# Editing a nanobody against a DUF6841 domain-containing protein

The target, a DUF6841 domain-containing protein from unclassified Alphaproteobacteria: MLLVLAACETNPSAPSLSPERVVEQFMWGYTEAWNRHDSATIARDFYRTGPSVEEQTASLERGFEGLRAQGYKQSAIHEVKACITGEDTAWAAMKFSRIKADGEPLPPKDRASSYTLKKFADGWRITSLGGAVADQPLACPAA

The starting nanobody: EVQLVESGGGVVQPGGSLRLSCVASRIDPGRFFIAWYRQTPGNQRDWLATIVNSTSRLYADSVKGRFTVSRDNAKNTVYLQMNSLRPEDTALYYCRDQNTGYWGQGTLVTVSS

The site spans a target helix bearing Trp28 and Glu32, strands carrying Lys73 to His78, Ser97 and Ile99, and a loop from Ala101 to Asp110. The binder's CDR2 lies along the strands, while CDR1, CDR3 and parts of the framework meet the loop. Numbering is sequential along each chain, not by an antibody scheme.

Every structure and binding change here is computed, with nothing measured in a lab. Each trial is compared with the reference, the best design so far.

## Trial 1: P29V

The binder's Pro29, in CDR1, has no lasting contact with the target. Does P29V make a stronger binder, a weaker one, or no change?

Result: A much weaker binder is predicted. The variant cannot be placed reliably on the target. Contacts do not explain this, but proline's rigid ring may help shape CDR1.

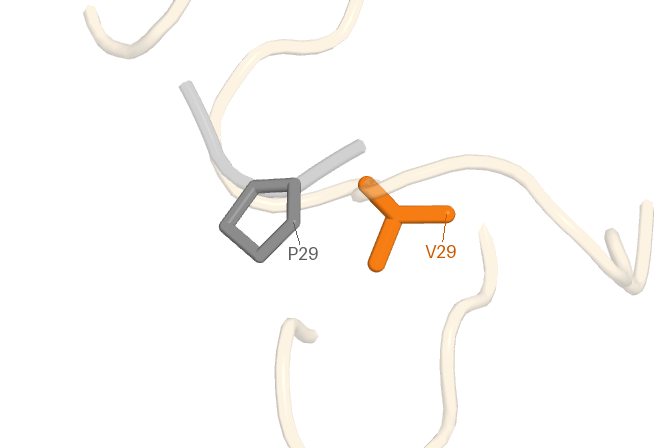
P29V laid onto the reference pose, with the old side chain gray and the new one orange; target residues, blue in these close-ups, are too distant to appear. Here and below, any dashes link polar atoms that lie close in one sampled model; a bond that most other predictions lack is treated as absent in the text.

## Trial 2: Q98V

The binder's Gln98, in CDR3, hydrogen-bonds to the backbone of target Gly103. Is Q98V a gain-of-affinity edit?

Result: Yes, predicted affinity improves, and Q98V joins the reference. Val98 rests against target Pro105, whose nonpolar ring probably suits a small hydrophobic partner. Binder Asn99 gains a hydrogen bond to target Lys109, although binder Phe33 leaves Pro105 and binder Arg31 loses its salt bridge to target Asp110.

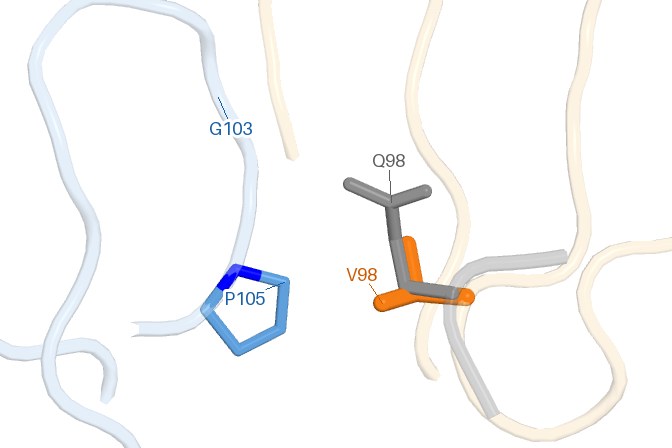
Q98V with target Gly103 and Pro105.

## Trial 3: F33M

The binder's Phe33, in CDR1, lies against target His78, Ser97, Ile99 and Lys109. What is the expected effect of F33M?

Result: It is expected to enhance binding, and is carried forward. Met33 keeps His78 and Ile99. In the binder, Arg31 regains Asp110, Tyr37 bonds to the backbone of target Asp102, and Ser54 meets target Trp28, while Asn53 and Thr55 lose their hydrogen bonds to the strand. The gain may come from this resettling more than from methionine itself.

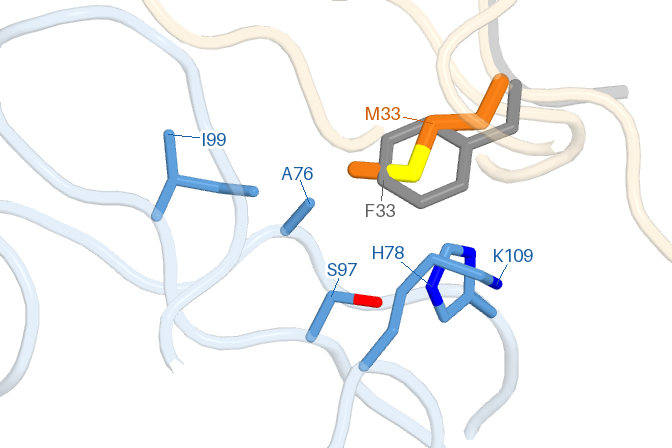
F33M with target His78, Ser97, Ile99 and Lys109.

## Trial 4: T55I

The binder's Thr55, in CDR2, now only grazes target Trp28. Would T55I help or hurt the interaction?

Result: It is predicted to hurt greatly. Ile55 does reach Trp28, and binder Ser56 meets target Ala76. But binder Met33 leaves His78, and Ser54 loses both Trp28 and its hydrogen bond to the target's Ile77 backbone. The hydrophobic contact seems to come at the cost of CDR2's fit.

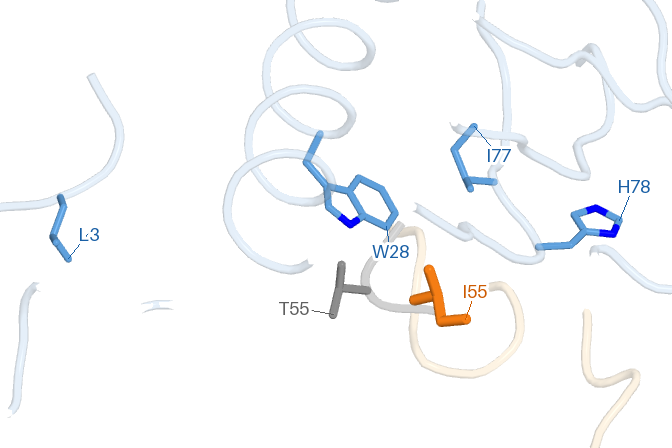
T55I with target Trp28, Ile77 and His78.

## Trial 5: T55R

Start again from binder Thr55, at the edge of target Trp28. Does T55R do anything to binding?

Result: Not really, it is predicted to be about neutral, and the reference stands. Arg55 lies against Trp28. Ser54 loses the same contacts as with isoleucine, and Tyr37 loses Asp102. This time, however, binder Asn53 takes up a bond to the Ile77 backbone and binder Asn99 bonds to Lys109 through its own backbone, so gains and losses may cancel.

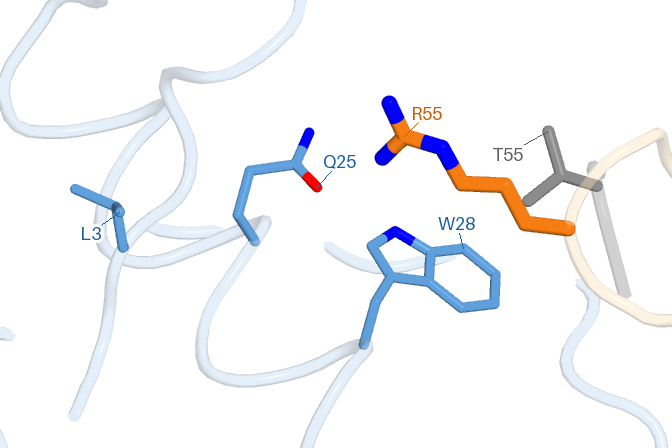
T55R with target Gln25 and Trp28.

## Trial 6: N53R

The binder's Asn53, in CDR2, holds no persistent target contact in the reference. Does N53R raise, lower or preserve binding?

Result: It lowers predicted binding sharply. No dependable arrangement of the complex emerges, and contacts offer no explanation.

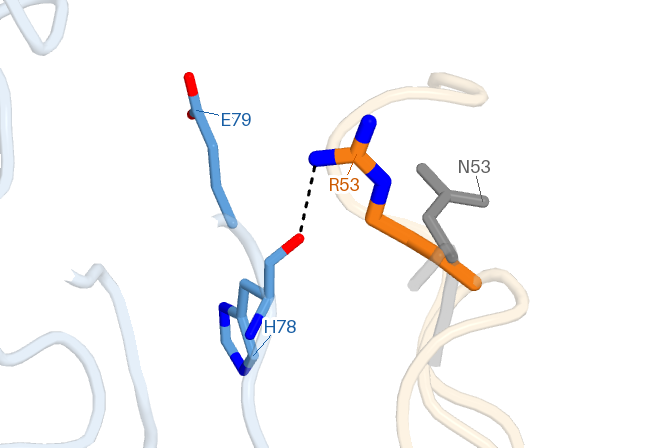
N53R with target His78 and Glu79.

## Trial 7: N53R and T55R

Binder Asn53 has no regular partner, and Thr55 just brushes target Trp28. Do N53R and T55R together give a stronger binder, a weaker one, or no change?

Result: A stronger binder is predicted, and the pair enters the reference. Arg55 lies on Trp28 and now forms a salt bridge with target Glu32, a natural match for a long, positively charged side chain. Arg53 finds no stable partner, so it may act by adjusting the loop. Neither edit helps alone, so the gain belongs to the combination.

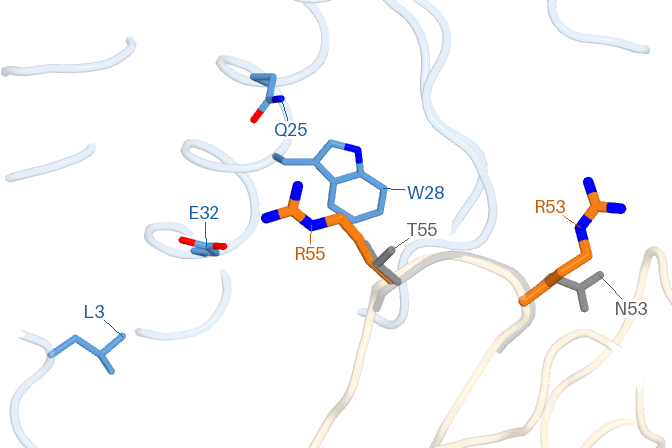
N53R and T55R with target Trp28 and Glu32.

## Trial 8: L58F and R96K

The binder's Leu58, in CDR2, covers target Gln74, Ser75, Ala76 and Ile99. Its Arg96, in CDR3, forms a salt bridge with target Glu104. Do L58F and R96K bring a gain of affinity?

Result: No, predicted affinity falls steeply, and the binder's placement becomes uncertain. Phenylalanine may crowd the strands, or the shorter lysine may pair less well with Glu104. This trial cannot separate the two.

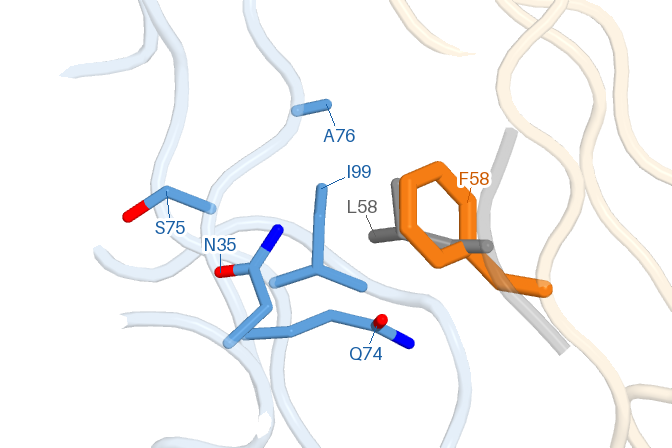
L58F with target Gln74, Ser75, Ala76 and Ile99.

## Trial 9: R31L

The binder's Arg31, in CDR1, pairs with target Asp110 but also sits near the positive charge of target Lys109. What should we expect from R31L?

Result: It is expected to diminish binding greatly. Leu31 has no lasting contact. Binder Phe32 meets His78, but Met33 leaves Ile99 and Ser54 leaves His78. In this design, the salt bridge probably outweighs any repulsion from Lys109.

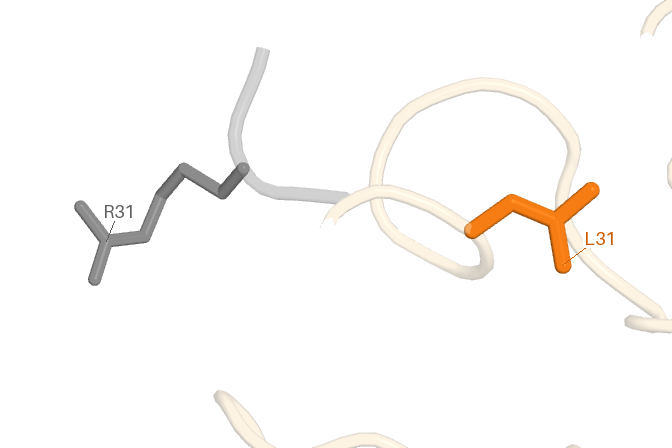
R31L with the old binder laid onto the new pose and no target residue near enough to draw.

## Trial 10: M33F

Binder Met33 now touches only target Ile99. Would M33F, restoring the original residue, help or hurt?

Result: Neither, really, by prediction, so Met33 stays. Phe33 reaches target His78, Ser97, Ile99 and Lys109, yet the broader contact brings no clear gain. Methionine's earlier advantage apparently depends on the rest of the design.

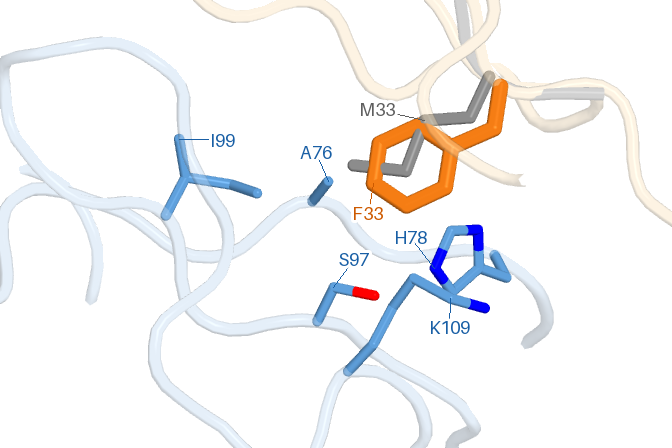
M33F with target His78, Ser97, Ile99 and Lys109.

## Trial 11: S54K and V98I

Binder Ser54 nestles against target Trp28 and His78 and hydrogen-bonds to the Ile77 backbone, while binder Val98 rests on target Pro105. Do S54K and V98I do anything to binding?

Result: Yes, they are predicted to weaken it greatly. Ile98 keeps Pro105, but Lys54 holds none of serine's contacts. Binder Tyr37 also loses Asp102, and Ser56 loses Trp28. A poor fit for the long lysine is plausible, though neither edit is tested alone.

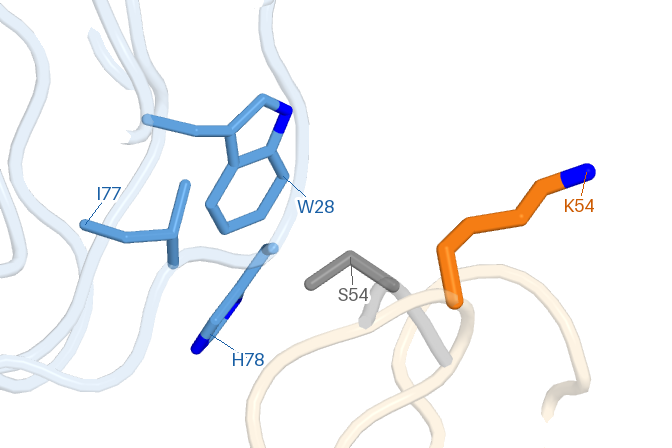
S54K with target Trp28, Ile77 and His78.

## Trial 12: S56G

The binder's Ser56, in CDR2, touches target Trp28 and Ile77 and hydrogen-bonds to the Ile77 backbone. Does S56G raise, lower or preserve binding?

Result: It lowers predicted binding by a large margin. Gly56 merely skims Trp28, and the hydrogen bond is gone. Removing the side chain probably costs an anchor and loosens the loop.

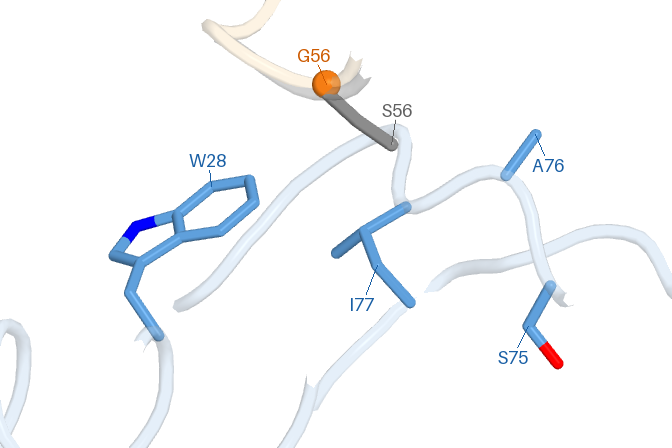
S56G with target Trp28, Ala76 and Ile77.

## Trial 13: S54D and L58G

Binder Ser54 engages target Trp28, Ile77 and His78, and binder Leu58 spans target Gln74 to Ala76 and Ile99. Do S54D and L58G give a stronger binder, a weaker one, or no change?

Result: A far weaker binder is predicted, with no trustworthy pose. Aspartate may bring charge into a snug spot, and glycine removes leucine's hydrophobic cover. Either could be responsible.

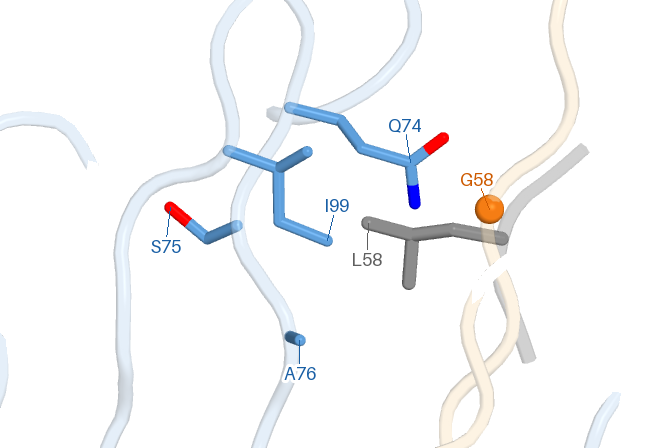
L58G with target Gln74, Ser75, Ala76 and Ile99.

## Trial 14: R31T and R55I

Binder Arg31 pairs with target Asp110 near Lys109, and binder Arg55 lies on target Trp28 while pairing with Glu32. Do R31T and R55I improve affinity?

Result: No, predicted affinity drops heavily. Thr31 finds no partner, and Ile55 touches Trp28 and Ile77. Binder Arg53 bonds to the His78 backbone and Ser56 meets Ala76, but Ser54 loses its hold. The missing salt bridges and the rearranged CDR2 may both contribute.

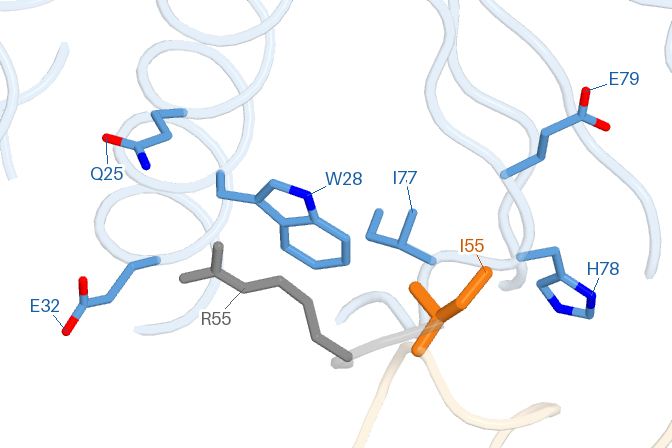
R55I with target Trp28, Glu32, Ile77 and His78.

## Trial 15: R55L

Binder Arg55 again starts against target Trp28 and Glu32. What is the expected effect of R55L alone?

Result: It is expected to diminish binding severely. Leu55 touches Trp28 and His78 but cannot form the salt bridge, and Arg53, Ser54 and Ser56 trade contacts as in the previous trial. Branched hydrophobic residues here seem to unsettle CDR2 without adequate compensation.

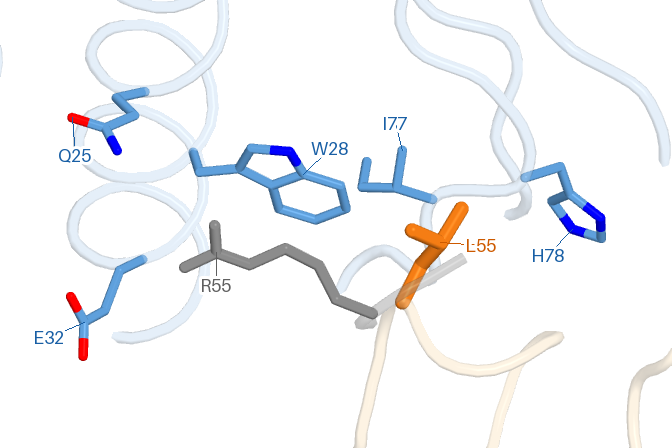
R55L with target Trp28, Glu32, Ile77 and His78.

## Trial 16: R31Y and L58F

Binder Arg31 bridges to target Asp110 beside Lys109, and binder Leu58 sits over target Gln74, Ser75, Ala76 and Ile99. Would R31Y and L58F help or hurt?

Result: They are predicted to hurt badly, and the complex cannot be modelled with assurance. Tyrosine lacks arginine's charge, and phenylalanine may be too bulky, but their separate effects are unknown.

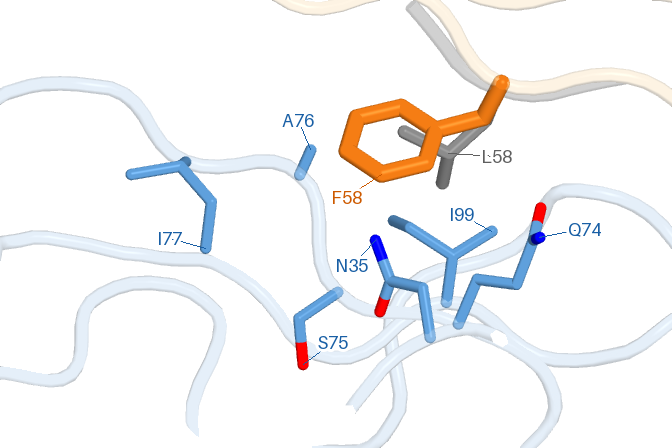
L58F laid onto the reference pose, with target Gln74, Ser75, Ala76 and Ile99.

## Trial 17: S56D

Binder Ser56 lies against target Trp28 and Ile77, bonding to the latter's backbone. Does S56D do anything to binding?

Result: Yes, it weakens predicted binding, though less than glycine does. Asp56 keeps serine's contacts, and only binder Leu58's contact with target Ser75 is lost. Keeping the hydrogen bond may limit the damage, while a partly buried charge may carry a cost.

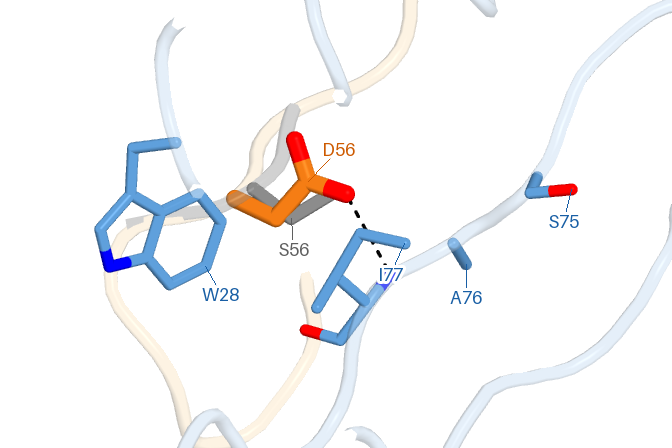
S56D with target Trp28, Ala76 and Ile77.

## What this target wants

The best design is the reference from trial 7, carrying F33M, N53R, T55R and Q98V: EVQLVESGGGVVQPGGSLRLSCVASRIDPGRFMIAWYRQTPGNQRDWLATIVRSRSRLYADSVKGRFTVSRDNAKNTVYLQMNSLRPEDTALYYCRDVNTGYWGQGTLVTVSS

It is predicted to bind far better than the starting design, and its interface is modelled with confidence.

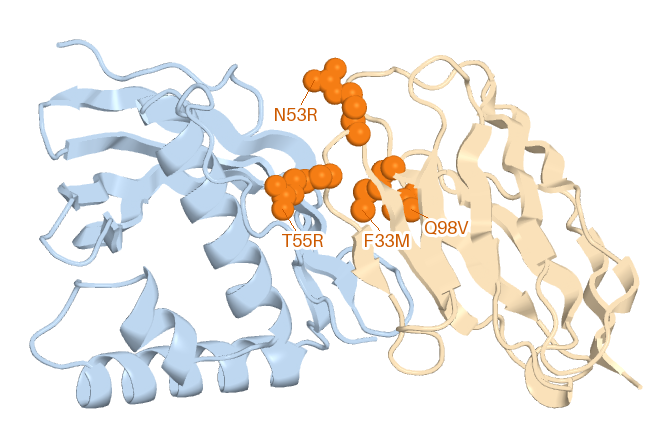
The final complex, with the target pale blue, the binder pale orange and the changed side chains as orange spheres.

The predictions favor a CDR2 that fits closely between the target's helix and strands. Small, neutral serines at binder positions 54 and 56 bond to the Ile77 backbone beside Trp28. Arg55, with Arg53 present, lies on Trp28 and reaches Glu32. Leu58 covers the strands around Ala76 and Ile99, though it is only changed alongside other edits.

Toward the target's loop, they favor binder Arg31 facing Asp110, a small hydrophobic residue at 98 against Pro105, and methionine or phenylalanine at 33 against Ile99. Arg96 pairs with target Glu104 but is never edited alone. The framework's Tyr37 and Trp47 meet the same loop and Asp61 pairs with target Lys73, all untested.

The predictions argue against leucine or isoleucine at 55, glycine or aspartate at 56, removing the charge at 31, and valine in place of Pro29. More tentatively, they discourage charged residues at 54 and phenylalanine or glycine at 58. They also favor judging neighboring edits together, since Arg53 and Arg55 improve the design only as a pair.